User: A phenylalanine lies amid the site I want to cover on a phosphopantetheine-binding protein from Crossiella, and I have a 94-residue minibinder to start from.

Target, possibly one domain of the protein: MKHSCDPASVRAAFAAALGRDDFLDEESFFRVGGHSLLAVRVMKSISAAVGARLPVKLLFDHPSVVELSQAIENQLSAAGARP

Starting binder: SERFDEEEFEIFIELLEVPGAYVGDEDRARELARRLREKLPKEEFREIEDEVDELLEEWRLTQLEDEEERERRRREIARKFERFLERLERIVSS

The two are predicted to dock like this:
């Protein structure tokens, strides 16, 4: 079963937290103005959207839209997550 | 006194859970966050945030290493996370 979290959803969460949307999907969240409190907000938002608790450390390990969306997909598949 | 409002406190809990996740003990970190709320004004929370940010930057930079060195450095950083949580626990226990 496919999860509903795609790169566009991750990008939207980044943009909301940063207050801007002029960054590349390959750029690190932490290089474009992100910091730990914003990272917590991003991951809380995405976790709510996918209906599963995602560890905040995923953003620290995979800090771009591209990397994070893949890591979330992998996490949800491995955990047997539900929508 | 100078305590977090409800939204700020929820974020504070989630922030402290990050070190907890790296050492495999998120419940410990959540409990610690609640006790720290009673002891720390908002301004001192910034120092905690800065320390978390520094440790997480070290963790991120390990992505540049080969697998063997990455694992070794991550164990070292995990010990730093553990000592960080222990220091905070001493604050709430004193």
């Amino acid at each position: 079963m496919k999860h509903s979290c795609d790169p566009a959803s991750v990008r939207a969460a980044f943009a909301a937290a940063l207050g801007r949307d002029d960054f590349l999907d390959e750029e690190s969240f932490f290089r474009v103005g992100g910091h730990s409190l914003l990272a917590v907000r991003v991951m809380k938002s995405i976790s709510a959207a996918v209906g599963a608790r995602l560890p905040v450390k995923l953003l620290f390990d995979h800090p771009s839209v591209v990397e994070l969306s893949q890591a979330i997909e992998n996490q949800l598949s491995a955990a047997g997550a539900r929508p | 006194s100078e305590r977090f409002d409800e939204e700020e406190f929820e974020i504070f809990i989630e922030l402290l859970e990050v070190p907890g996740a790296y050492v495999g003990d998120e419940d410990r970190a959540r409990e610690l966050a609640r006790r720290l709320r009673e002891k720390l004004p908002k301004e001192e929370f910034r120092e905690i945030e800065d320390e978390v940010d520094e440790l997480l930057e070290e963790w991120r930079l390990t992505q540049l290493e080969d697998e063997e060195e990455r694992e070794r450095r991550r164990r070292e950083i995990a010990r730093k996370f553990e000592r960080f949580l222990e220091r905070l626990e001493r604050i709430v226990s004193s």

How do they meet?

Reply: The binder's first helix lies against target L37, V40, K44 and V56, its third against target S36, F30 and D61, and both reach that phenylalanine, F60. Every structure and outcome here comes from computation, and none is confirmed by experiment. Each trial makes replacements in the baseline, the best design so far.

User: Does R60A leave binding unchanged?

Reply: No, predicted binding goes up, and R60A enters the baseline. Alanine touches target F30 and F60, as arginine does, while binder W59 gains contact with F60, V18 with target K57, and D53 with target S36. The smaller side chain probably lets the helix settle against the aromatic rings.

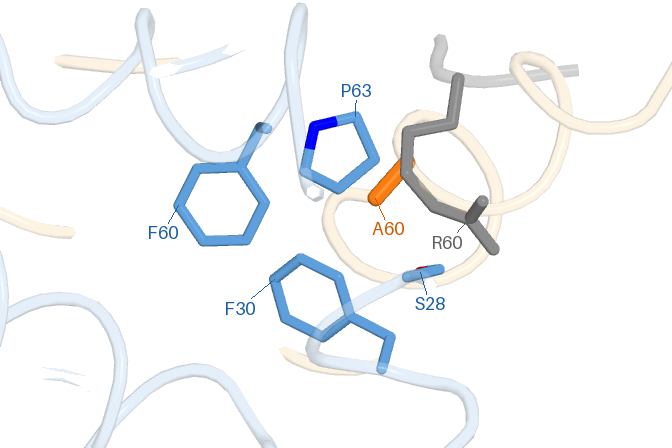
R60A beside target F30 and F60, with the old side chain gray, the new one orange and target residues blue. These views use one predicted model apiece and draw its polar contacts as dashes; the discussion ignores those that don't recur across predictions.

User: Is D53Y bad news for binding?

Reply: Yes, the prediction is worse. Binder D53 hydrogen-bonds to both the backbone and side chain of target S36, whereas the tyrosine variant cannot be placed reliably. A bulky ring presumably cannot reproduce the bonds of a short carboxylate, and D53 stays.

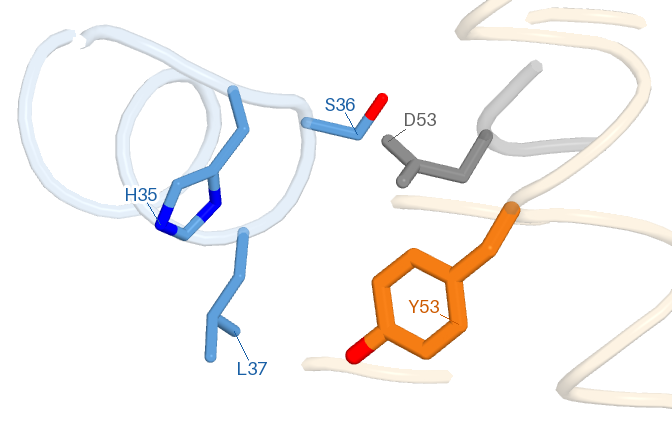
D53Y with target H35, S36 and L37.

User: Is it correct that E17P+Q63M outperforms the baseline?

Reply: No, it is predicted to underperform by a wide margin. In the baseline, binder E17 has no stable partner, while Q63 touches target P63 and hydrogen-bonds to E67. The variant has no dependable docking position. Proline may disrupt the first helix, and methionine lacks glutamine's amide, but their effects cannot be separated.

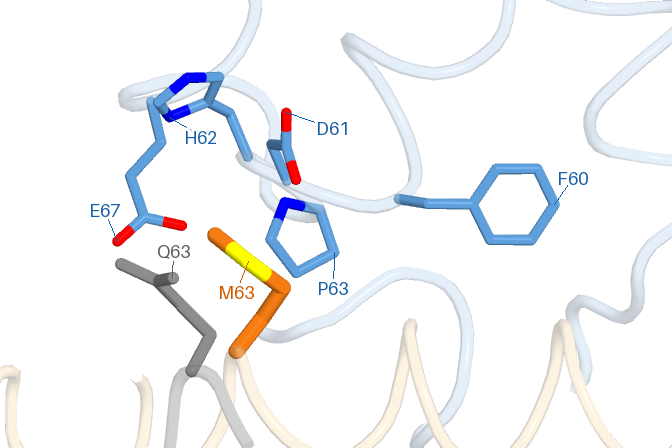
Q63M, with the variant laid onto the earlier design's pose, near target P63 and E67.

User: Characterise the effect of L16M+E57H on binding.

Reply: Favourable: modelled binding improves, and both replacements join the baseline. Binder position 16 has no lasting target contact with either side chain, and H57 rests against target F30 as E57 does. Binder I11 loses contact with target L37. These contacts do not explain the gain, and neither replacement can take the credit alone.

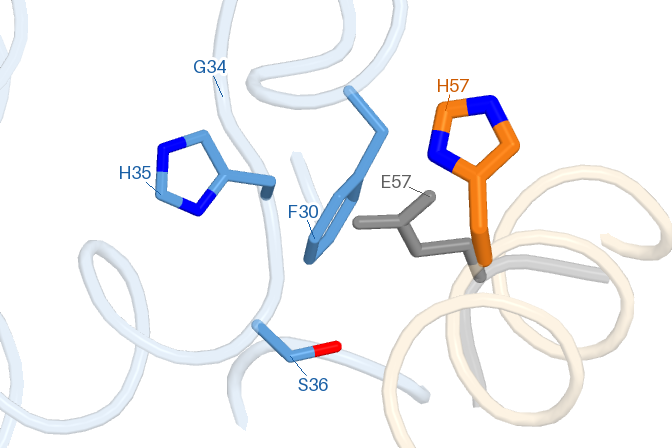
E57H with target F30, H35 and S36.

User: Is L56I+Q63N something I'd regret ordering?

Reply: Probably; predicted binding gets far worse. Binder L56 normally meets target F60, and Q63 meets target P63, but this variant's placement is uncertain. Isoleucine branches close to the backbone and asparagine has a shorter reach, so either could spoil the fit.

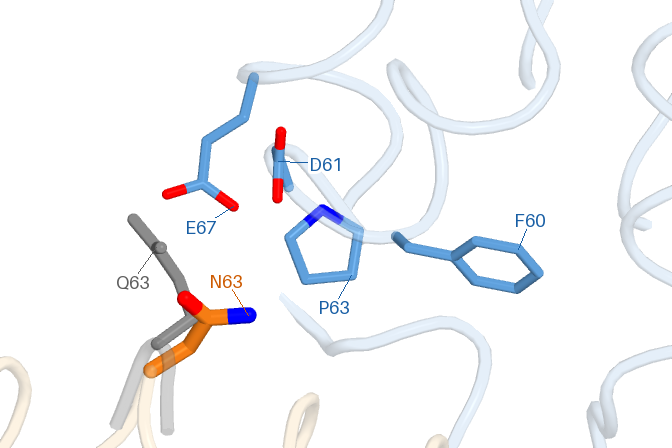
Q63N near target D61, P63 and E67.

User: Does L56M alone leave binding unchanged?

Reply: No, computed binding drops sharply. Methionine still touches target F60, but the first helix suffers: binder E14 loses its salt bridge to target K44, and I11 and V18 lose target R41 and K57 respectively. Leucine's particular shape may set how the whole binder sits, so an equally hydrophobic substitute need not serve.

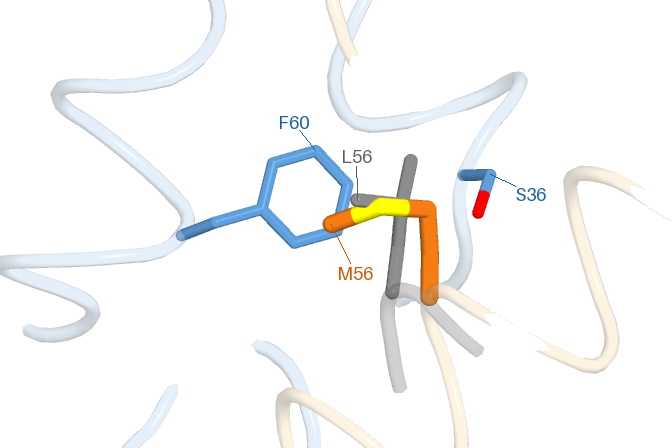
L56M beside target S36 and F60.

User: Is D53F+L64P bad news?

Reply: Yes, binding is expected to weaken. Binder F53 only grazes target S36, without aspartate's hydrogen bonds, and P64 gives up leucine's faint contact with target R31. The hydrogen bond from binder W59 to target D61 also goes. This echoes D53Y, although proline in a helix may contribute too.

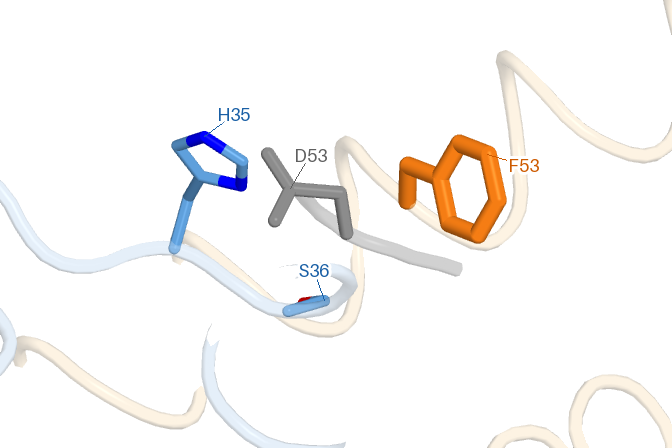
D53F with target H35 and S36.

User: Would it be correct to say E49D beats the baseline?

Reply: No, it falls behind in the prediction. Binder E49 lies against target L37, and aspartate, one carbon shorter, apparently cannot reach. Binder I11 shifts from target R41 to L37, and binder E7 gains a salt bridge to R41, yet that does not make up the difference.

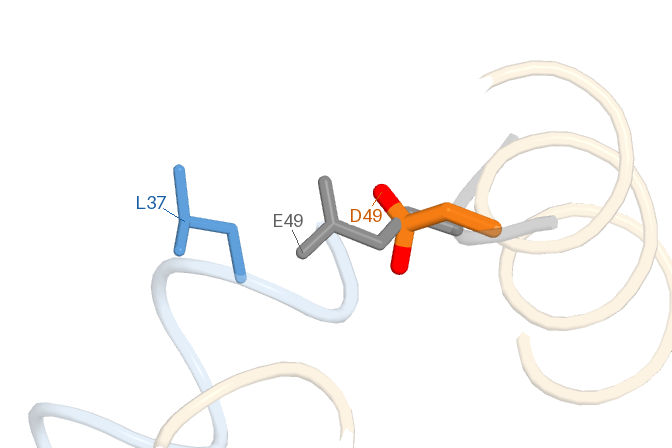
E49D next to target L37.

User: How would you characterise E49Y+A60L?

Reply: Unfavourable: predicted binding suffers. Binder Y49 keeps contact with target L37, and L60 with target F30 and F60. However, binder H57, W59 and Q63 lose their contacts with target F30, F60 and P63 respectively. Leucine may prop the helix away from the surface, though this trial does not isolate it.

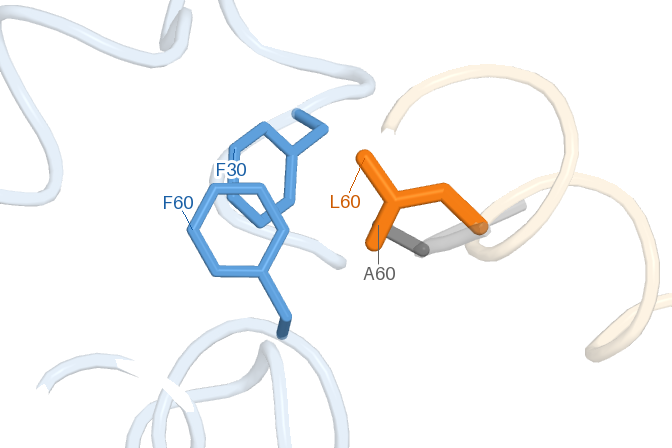
A60L with target F30 and F60.

User: Would I regret ordering L15T?

Reply: Probably; modelled binding gets worse. Binder L15 covers target S36, L37 and V40, while threonine merely brushes the latter two. Binder Y22 also loses its packing against target D61. A smaller, more polar side chain seems to leave the hydrophobic patch poorly covered.

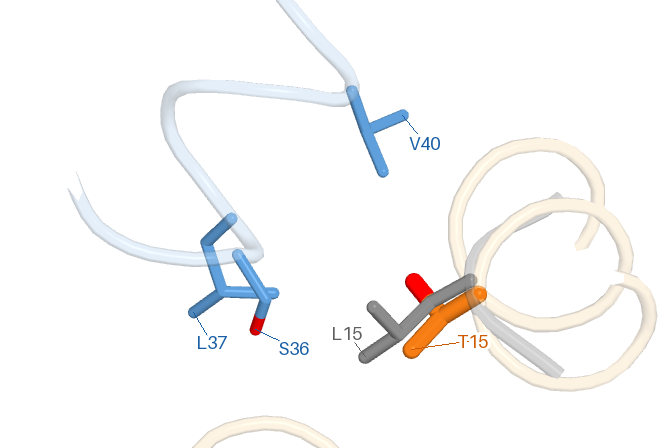
L15T alongside target S36, L37 and V40.

User: Does binding stay the same with L64E?

Reply: No, predicted binding rises greatly, and L64E is carried forward. Leucine hardly reaches target R31, whereas glutamate lies along it and forms a salt bridge. Binder Q63 also regains its hydrogen bond to target E67. Giving that positive side chain a negative partner likely secures this end of the third helix.

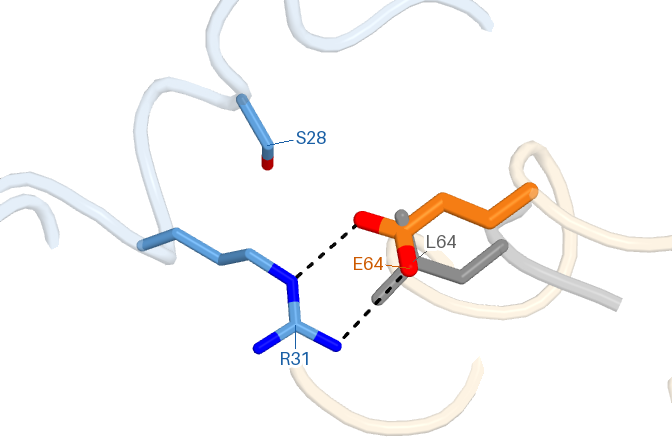
L64E near target S28 and R31.

User: Is Q63T bad news for this baseline?

Reply: Yes, computed binding declines. Threonine touches target D61 and P63 but lacks glutamine's hydrogen bond to E67, probably because it is too short. Despite some new contacts on the first helix, binder E14 loses its salt bridge to target K44, and binder R74 approaches the like-charged target K57.

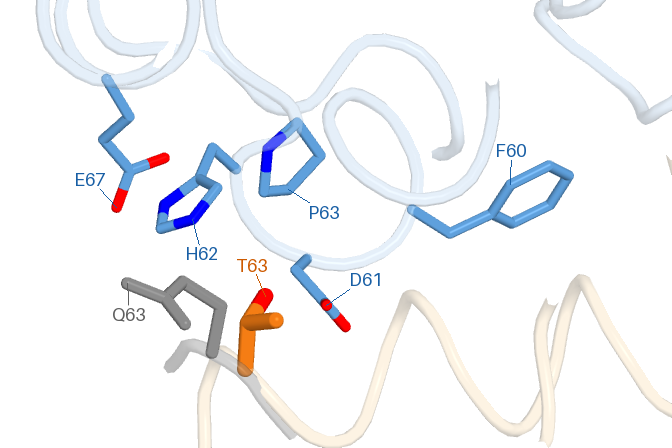
Q63T with target D61, P63 and E67.

User: Is it correct that I11S+D27G does better than the baseline?

Reply: No, it does far worse in the prediction. Binder I11 spans target V40 and K44, while serine keeps only V40. The salt bridges from binder E14 and E17 to target K44 and R53 vanish. Binder position 27 has no persistent target contact either way, but glycine could loosen the second helix, so serine cannot be blamed alone.

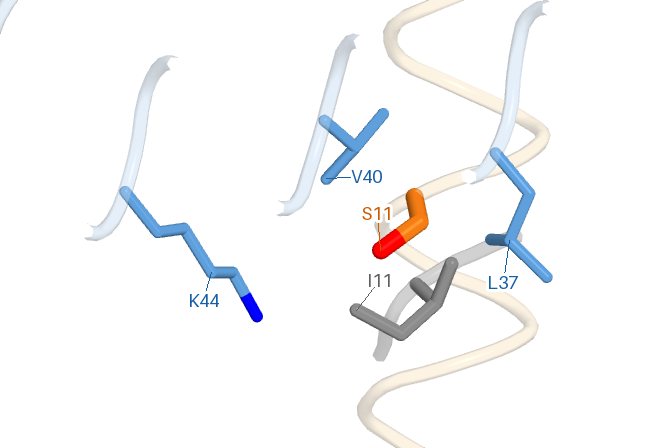
I11S beside target L37, V40 and K44.

User: Characterise what A60E does to binding.

Reply: Strongly unfavourable, as modelled. Glutamate hydrogen-bonds to target S28 and still touches F30, but gives up alanine's contact with F60. Binder I11 and E14 also lose target K44. As with arginine, a long, charged side chain appears ill suited to this aromatic patch.

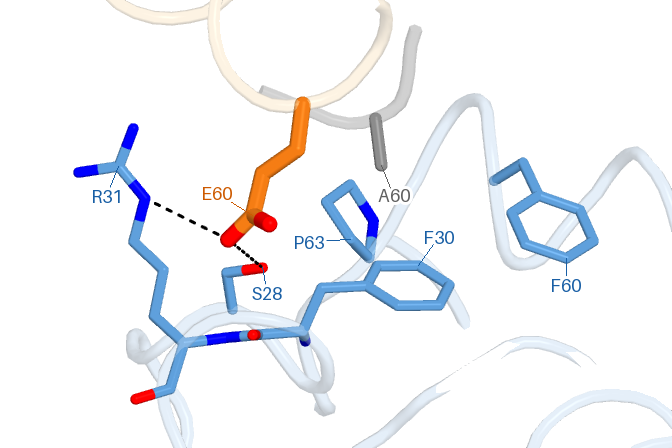
A60E with target S28, F30 and F60.

User: Is V18T an order I'd regret?

Reply: Probably; expected binding is weaker. Binder V18 contacts target V56, K57 and F60, and threonine loses V56. The hold of binder I11 and E14 on target K44 goes too. Threonine is close to valine in shape, so the likely cost is a hydroxyl where a methyl faces a hydrophobic surface.

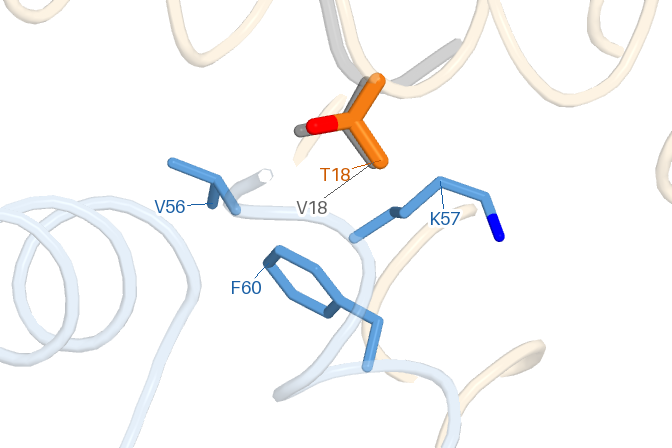
V18T near target V56, K57 and F60.

User: Does L15W+L56Y leave binding where it is?

Reply: No, predicted binding falls steeply. Binder W15 hydrogen-bonds to target S36 but loses leucine's contacts with L37 and V40. Binder Y56 keeps target F60 and also touches S36, while binder Y22 loses its hydrogen bond to the backbone of target K57. The two large rings may crowd the interface, though their separate shares are unknown.

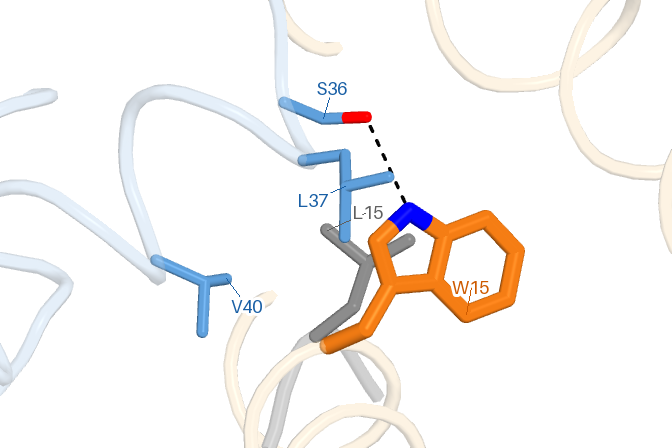
L15W with target S36, L37 and V40.

User: Is E64Y bad news for binding?

Reply: Yes, the prediction is far worse. Tyrosine still lies against target R31 and adds a hydrogen bond to the backbone of S28, but the salt bridge is gone, and binder I11 loses target K44. Together with the leucine comparison, this suggests that charge matters more here than extra contact.

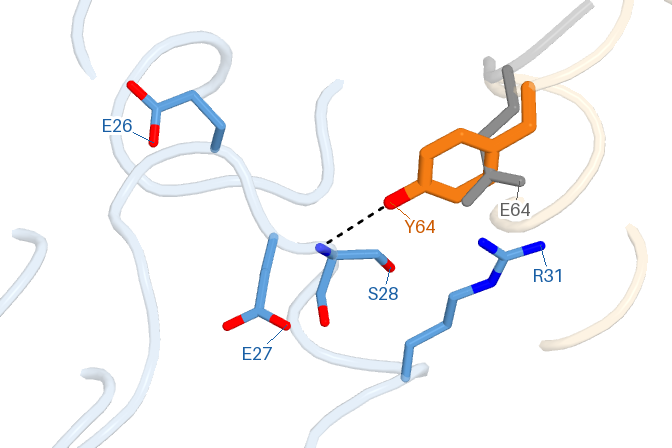
E64Y beside target S28 and R31.

User: Which design comes out best, and what does this target want?

Reply: The best carries L16M+E57H+R60A+L64E. It is predicted to bind far better than the start, with a confidently modelled interface.

Its sequence: SERFDEEEFEIFIELMEVPGAYVGDEDRARELARRLREKLPKEEFREIEDEVDELLHEWALTQEEDEEERERRRREIARKFERFLERLERIVSS

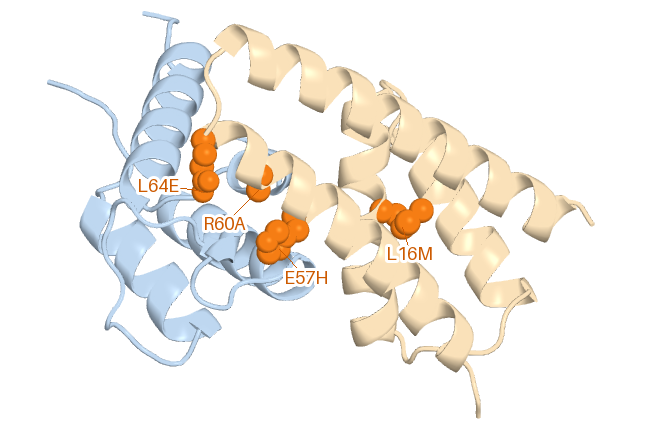
The whole final complex, with the target pale blue, the binder pale orange and side chains that differ from the start as orange spheres.

The predictions favour a closely fitted hydrophobic centre. On the binder, that means a small alanine at 60 against target F30 and F60, leucine at 56 against F60, leucine at 15 over L37 and V40, and valine at 18 beside V56. Binder I11 and H57 also make contact, but are varied only in paired replacements.

Around that centre, they favour polar side chains of matching charge and reach: binder E64 for target R31, D53 for target S36, Q63 for target E67, and a full-length glutamate at 49 to reach target L37. The best design also has salt bridges from binder E14 and E17 to target K44 and R53, and hydrogen bonds from Y22 and W59 to target D61.

They disfavour long, charged side chains at binder position 60, aromatic rings at 53 or 64, threonine at 15, 18 or 63, and even methionine at 56. A new hydrogen bond is a poor trade in these predictions when it costs hydrophobic packing or the salt bridge to target R31.